# Mutating a nanobody against UPF0102 protein ACU52_00720

The target is UPF0102 protein ACU52_00720, from Prevotellaceae.

Target sequence: MAEHNNIGRWGEQKAAEYLEQHGFRIIWRDWRDGHRDIDIVAIDADCLVVVEVKTRRNADFMAPEQAVDARKIRNLSLAAAKFVRANNIEMPVRFDIVSVTGVPGGPCEINHIEDAFLPLSY

Starting nanobody, numbered sequentially along the chain: QVQLVESGGGLVQPGGRLRLSCAASGFVSSIFLFQWYRQSPGTERELVAAILVRTDRTDYGDSVKGRFTISRDNAKTTVYLEMNSLKPEDTATYYCSAVRGPEPYWGRGTQVTVSS

In silico complex, binder last:
Amino acid sequence: MAEHNNIGRWGEQKAAEYLEQHGFRIIWRDWRDGHRDIDIVAIDADCLVVVEVKTRRNADFMAPEQAVDARKIRNLSLAAAKFVRANNIEMPVRFDIVSVTGVPGGPCEINHIEDAFLPLSY
Amino acid sequence: QVQLVESGGGLVQPGGRLRLSCAASGFVSSIFLFQWYRQSPGTERELVAAILVRTDRTDYGDSVKGRFTISRDNAKTTVYLEMNSLKPEDTATYYCSAVRGPEPYWGRGTQVTVSS
């Protein structure tokens, strides 16, 4: 577990476990299409949920700098639109952030921000 | 309206292999994704593998990547999970799932037990 880029993969696994515990259904992990990646695609209630996972070793620098910057919002919005169009999905789309603080084998804290930003597809 | 029937489970020794099948029938139009999930008693369901209907692009959970392969037959009515190098921790009920909208379709599951 403590090998090659494993904290990010650990964080995504913890996020996936958290989401399933809270009634989300994971439908795809680590969607990659060119330069635009989605960490987790899930369904909650009637929405397709695009989840960005942020993993950190400690929480000292999390408040108030947790905001996803405009470039990331744009990239996620474009990735979601392409995923939806490629698969003829008719569900509304929502964007969530899951922050995972900790390290493998140690304490783990999850902060889940639902509907964290609006898509940029007009 | 969509029925999913899993088969192919059973008892196998560590290092062995099994092939699970999921026969899909009924009104299958607009299904965009098939998945295999698994669940052991007292745990949450875990995504094992997924396949997109339009492109046959596949995705795998970290614990099975490189050992399991999801595929579909030529008629695209049966979804398979080829499981190799099986470990005791792969012991679970395996469920086939089909996704069209917010509510997925589930099969009844097939039991896989890996023990010496």

Every structure and outcome here is a computed prediction, not a laboratory measurement.

## Step 1: Val99 to Thr

Problem: Rate Val99 to Thr for its effect on the binder's binding.

Solution: Beneficial, the prediction says. In the binder's CDR3 loop, valine only grazes target Arg25 and Ile43. Threonine is similar in size but adds a hydroxyl that hydrogen-bonds to Arg25, probably explaining the gain. This design becomes the baseline.

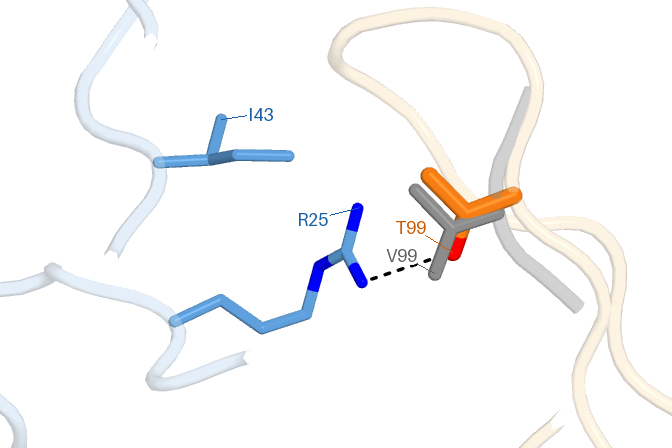
Val99 to Thr beside target Arg25 and Ile43, with the old side chain gray, the new one orange and target residues blue. These views use one predicted model apiece and draw its polar contacts as dashes; the text follows the consensus of the predictions, so the two can differ.

## Step 2: Ala50 to Gly

Problem: Say whether Ala50 to Gly hurts or helps binding.

Solution: Neither, as modelled. This CDR2 alanine rests against target Trp28, which glycine hardly reaches. Its methyl group appears dispensable. The baseline keeps alanine.

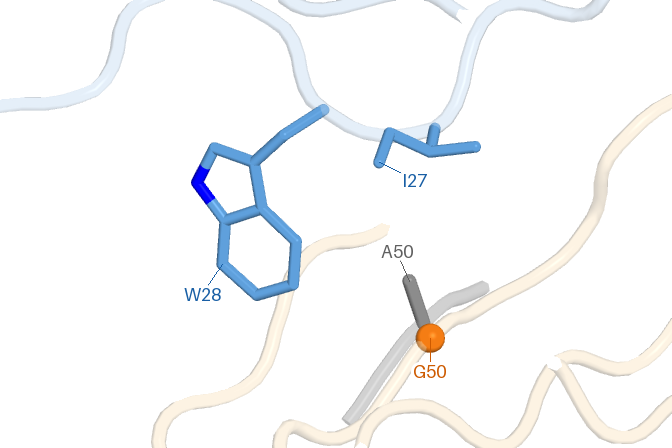
Ala50 to Gly beside target Ile27 and Trp28.

## Step 3: Arg57 to Tyr

Problem: With Arg57 to Tyr, is binding tightened or loosened?

Solution: Seemingly neither, in the prediction. In CDR2, tyrosine preserves arginine's packing against target Trp28 and Trp31 but loses its hydrogen bond to the Arg32 backbone. Binder Leu52 gains contact with target Phe83, perhaps compensating. The baseline stands.

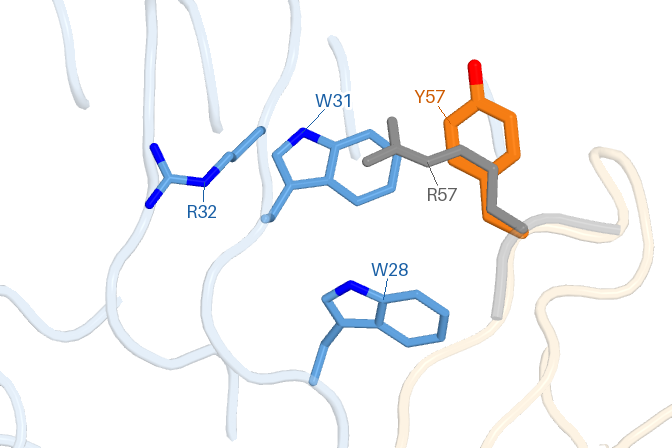
Arg57 to Tyr beside target Trp28, Trp31 and Arg32.

## Step 4: Leu33 to Tyr

Problem: Rate Leu33 to Tyr as a mutation of the binder.

Solution: Very harmful to predicted binding. This CDR1 leucine nestles against Ile27 and Trp28 on a target strand. The tyrosine variant cannot be placed reliably, so its contacts are unknown; the larger, rigid ring may not fit. Leucine stays.

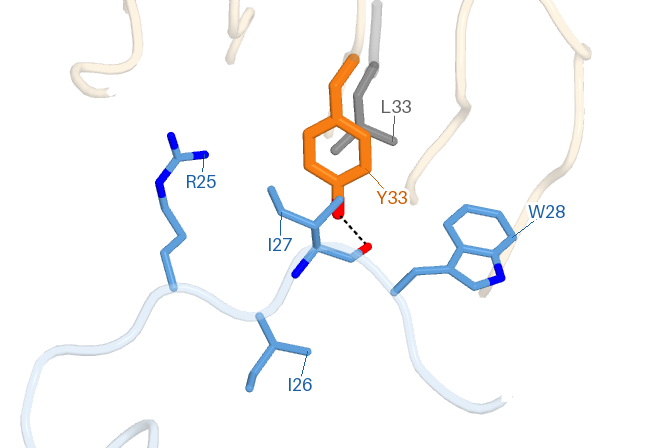
Leu33 to Tyr beside target Arg25, Ile26, Ile27 and Trp28.

## Step 5: Pro102 to Tyr

Problem: Say whether Pro102 to Tyr hurts or helps binding.

Solution: It is predicted to hurt. This CDR3 proline touches target Asp46 and Met91 while its backbone hydrogen-bonds to Arg25. Tyrosine keeps all this and adds target Ala45. Elsewhere, binder Arg54 gains target Asn88, and binder Phe32 loses target Asn87. These contacts do not clearly explain the decline; proline's rigidity may support the loop. Proline stays.

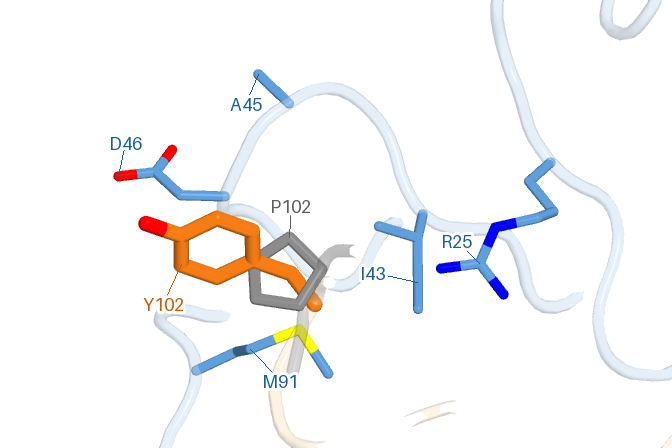
Pro102 to Tyr beside target Arg25, Ala45, Asp46 and Met91.

## Step 6: Leu52 to Val

Problem: With Leu52 to Val, is binding tightened or loosened?

Solution: Greatly loosened, by the look of the prediction. This CDR2 leucine spans target Trp28 and Trp31 on a strand and Asn87 on a helix. No dependable binding arrangement emerges with valine, which may be too short to bridge them. Leucine remains.

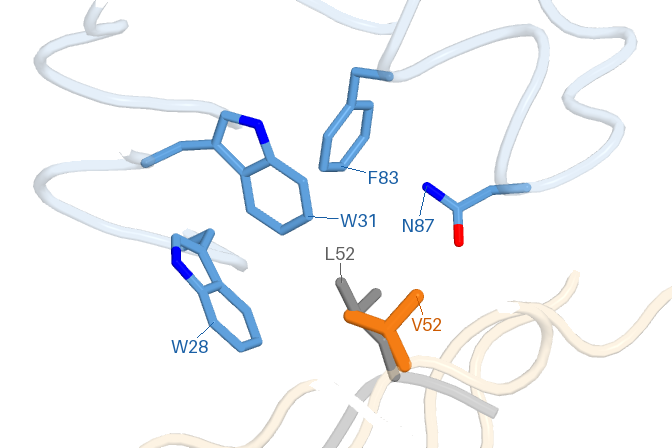
Leu52 to Val beside target Trp28, Trp31, Phe83 and Asn87.

## Step 7: Pro102 to Leu

Problem: Rate Pro102 to Leu for its effect on binding.

Solution: Severely harmful, as computed. Proline's contacts with target Arg25, Asp46 and Met91 give way to an uncertain complex. Since tyrosine also does worse, this site may need proline's compactness or its constrained backbone. The baseline is unchanged.

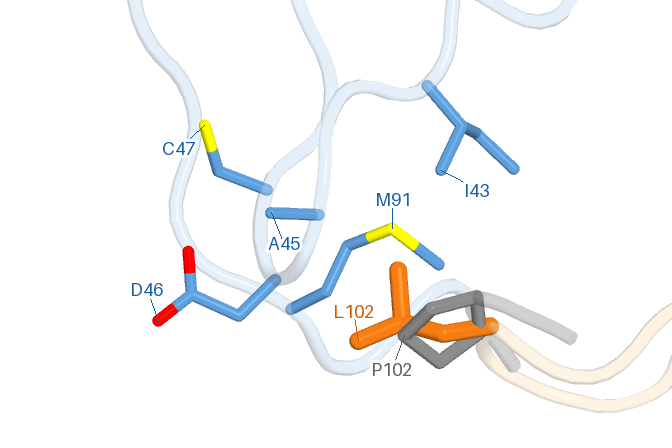
Pro102 to Leu beside target Ile43, Ala45, Asp46 and Met91.

## Step 8: Phe32 to Tyr

Problem: Say whether Phe32 to Tyr hurts or helps binding.

Solution: Neither, according to the prediction. This CDR1 phenylalanine lies on a mostly hydrophobic target patch of Ile27, Asn87, Ile89 and Met91. Tyrosine retains only Ile89, so contacts alone do not explain the tolerance; keeping an aromatic ring may suffice. Phenylalanine stays.

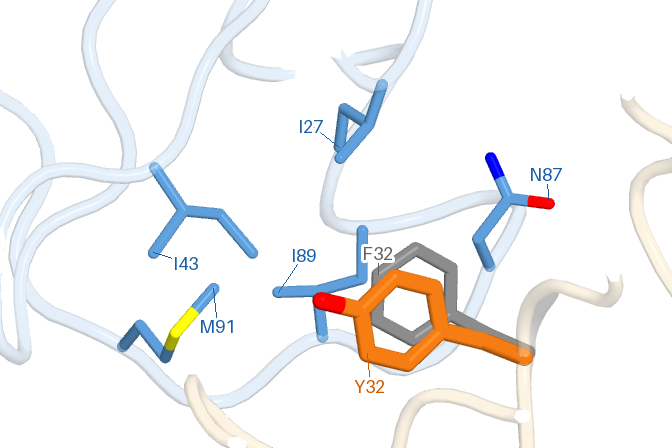
Phe32 to Tyr beside target Ile27, Asn87, Ile89 and Met91.

## Step 9: Phe32 to Met

Problem: With Phe32 to Met, is binding tightened or loosened?

Solution: Sharply loosened, as modelled. Where phenylalanine covers the patch around target Ile89, methionine leaves the binder's placement in doubt. It is hydrophobic but flexible, suggesting that the flat ring's shape matters too. The mutation is dropped.

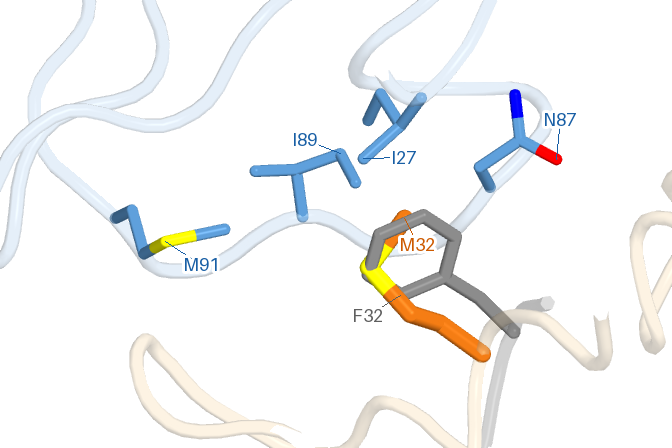
Phe32 to Met beside target Ile27, Asn87, Ile89 and Met91.

## Step 10: Pro104 to Ala

Problem: Rate Pro104 to Ala as a mutation of the binder.

Solution: Beneficial to predicted binding. Both residues lean on target Arg25 from CDR3. Elsewhere, binder Leu52 and Arg54 gain target Phe83 and Asn88 respectively, while binder Phe32 loses target Asn87. The local contact offers no explanation, but a freer backbone may let the binder settle better. Ala104 joins Thr99 in the baseline.

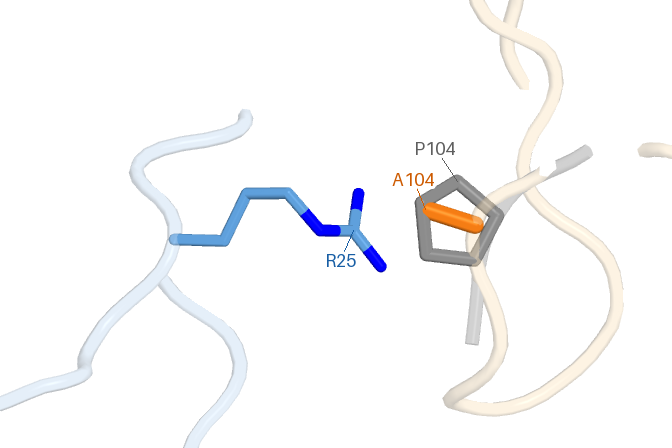
Pro104 to Ala beside target Arg25.

## Step 11: Arg54 to Gln

Problem: Say whether Arg54 to Gln hurts or helps binding.

Solution: Neither is expected. This CDR2 arginine hydrogen-bonds to the target's Ala86 backbone and touches Asn87 and Asn88. Glutamine simply rests against Ala86 and Asn87, so the charge and hydrogen bond seem optional. Arginine stays.

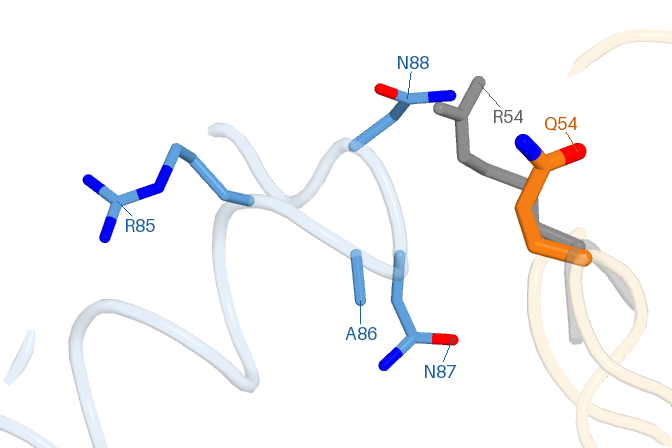
Arg54 to Gln beside target Ala86, Asn87 and Asn88.

## Step 12: Phe32 to Asp

Problem: With Phe32 to Asp, is binding tightened or loosened?

Solution: Much loosened, in the prediction. The baseline ring contacts target Ile27, Ile89 and Met91, whereas the variant has no trustworthy placement. Burying a small, charged side chain against these nonpolar residues is probably costly. Phenylalanine remains.

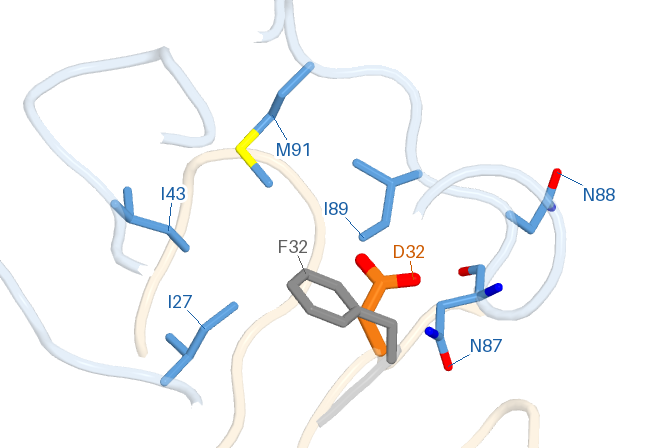
Phe32 to Asp, overlaid on the baseline pose, beside target Ile27, Ile89 and Met91.

## Step 13: Ala104 to Gln

Problem: Rate Ala104 to Gln for its effect on binding.

Solution: Neutral, as computed. Glutamine still lies against target Arg25 and adds a hydrogen bond to it. Losses elsewhere may offset this: binder Gln35 and Asp59 give up hydrogen bonds to the target backbone at Ile26 and Arg29, and binder Leu52 leaves target Phe83. Alanine stays.

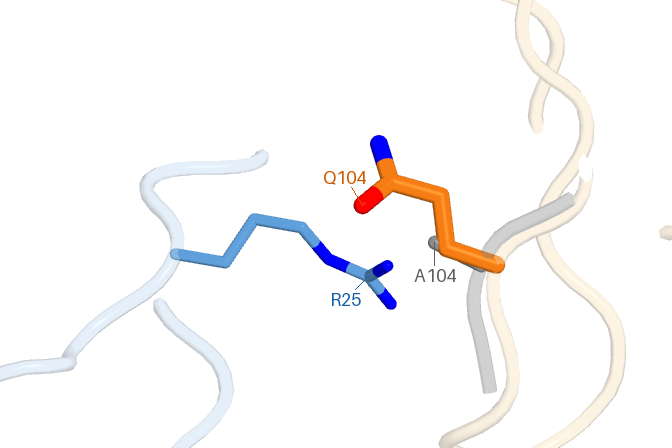
Ala104 to Gln beside target Arg25.

## Step 14: Leu52 to Asn

Problem: Say whether Leu52 to Asn hurts or helps binding.

Solution: It hurts predicted binding badly. Leucine now touches target Trp28, Trp31, Phe83 and Asn87. Asparagine keeps Trp28 and hydrogen-bonds to Asn87 but loses the other rings, although binder Phe32 regains target Asn87. Together with valine, this suggests that the site needs both reach and nonpolar character. Leucine stays.

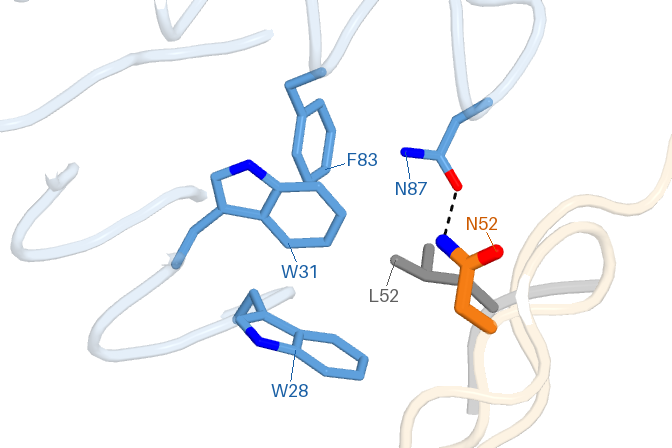
Leu52 to Asn beside target Trp28, Trp31, Phe83 and Asn87.

## Step 15: Gly101 to Gln

Problem: With Gly101 to Gln, is binding tightened or loosened?

Solution: Seemingly neither, as modelled. This CDR3 glycine merely brushes target Ile43 and Met91. Glutamine touches target Ile89 and Met91 and hydrogen-bonds to the backbone at Asn88 and Glu90. Further contacts form elsewhere, but binder Phe32 and Leu52 lose target Met91 and Phe83 respectively, perhaps cancelling the gains. Glycine remains.

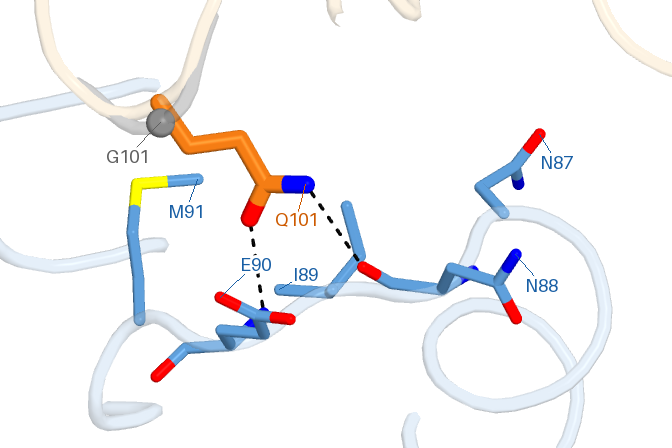
Gly101 to Gln beside target Asn88, Ile89, Glu90 and Met91.

## Step 16: Thr99 to Gly

Problem: Rate Thr99 to Gly as a mutation of the binder.

Solution: Harmful, the prediction says. Glycine scarcely reaches target Arg25 and loses threonine's hydrogen bond. Binder Gln35 gains a bond to that arginine, apparently without making up the loss. As with valine, the missing hydroxyl seems to matter. Threonine stays.

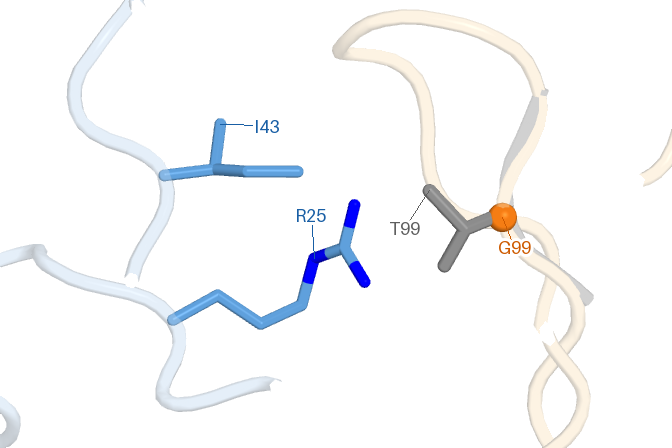
Thr99 to Gly beside target Arg25 and Ile43.

## Step 17: Phe32 to Val

Problem: Say whether Phe32 to Val hurts or helps binding.

Solution: It is expected to hurt. Valine keeps target Ile89 but loses Ile27 and Met91. Binder Leu52 also leaves target Phe83, and binder Asp59 loses its bond to the target's Arg29 backbone. Tyrosine is tolerated with equally sparse local contact, which again points to the ring. Phenylalanine stays.

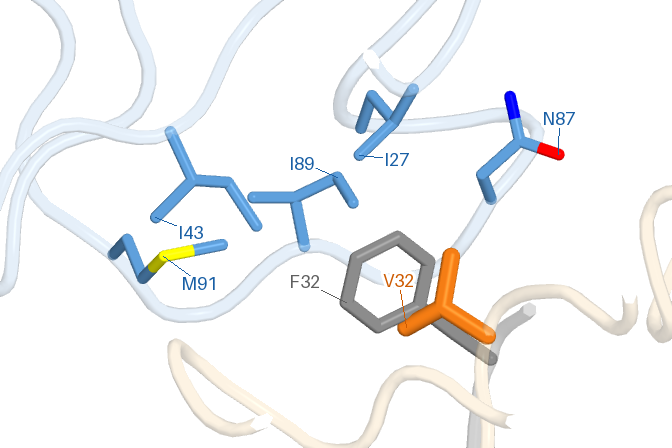
Phe32 to Val beside target Ile27, Ile89 and Met91.

## Step 18: Arg57 to Glu

Problem: With Arg57 to Glu, is binding tightened or loosened?

Solution: Tightened, by the look of the prediction. Glutamate stays against target Trp28 and replaces packing on Trp31 with a hydrogen bond. Arginine's bond to the target's Arg32 backbone disappears, as does binder Leu52's contact with Trp31. A carboxylate suits tryptophan's ring NH, which may outweigh these losses. Glu57 enters the baseline.

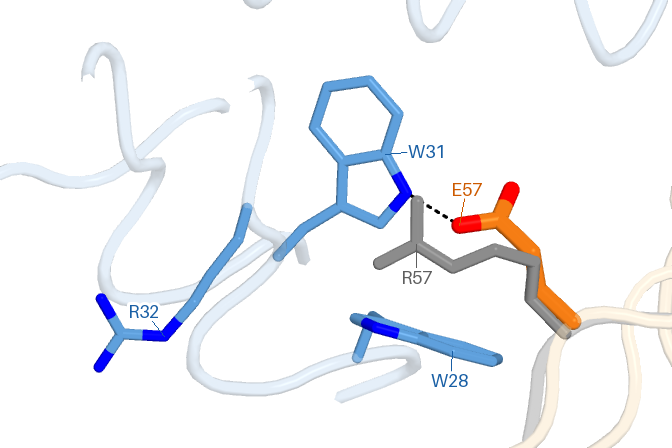
Arg57 to Glu beside target Trp28, Trp31 and Arg32.

## Val99 to Thr, Pro104 to Ala and Arg57 to Glu together

The best design carries these three mutations. It is predicted to bind far better than the starting nanobody, with a confidently modelled interface.

Final sequence: QVQLVESGGGLVQPGGRLRLSCAASGFVSSIFLFQWYRQSPGTERELVAAILVRTDETDYGDSVKGRFTISRDNAKTTVYLEMNSLKPEDTATYYCSATRGPEAYWGRGTQVTVSS

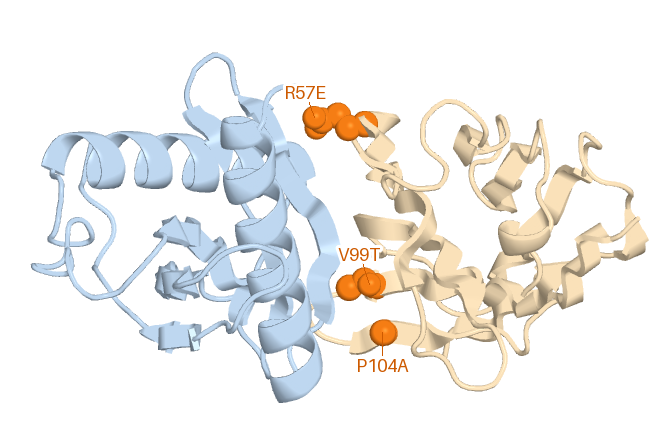
The whole final complex, with the target pale blue, the binder pale orange and side chains that differ from the start as orange spheres.

## What this target wants from a binder

The predictions favor a hydrophobic core on the binder: an aromatic ring at 32 facing target Ile27, Ile89 and Met91, leucine at 33 against target Ile27 and Trp28, and leucine at 52 linking target Trp28 to Phe83 and Asn87.

Around that core, they favor hydrogen bonds from binder Thr99 to target Arg25 and from binder Glu57 to target Trp31, with proline at 102 and alanine or glutamine at 104. Binder Gln35 and Asp59 bond to the target backbone, though no step tests them. Binder positions 50, 54 and 101 each tolerate the one substitution tried.

The predictions argue against removing the ring at 32, putting tyrosine at 33, making 52 shorter or polar, losing the hydroxyl at 99, or swapping Pro102 for a bulky residue. Extra contacts alone do not ensure tighter predicted binding.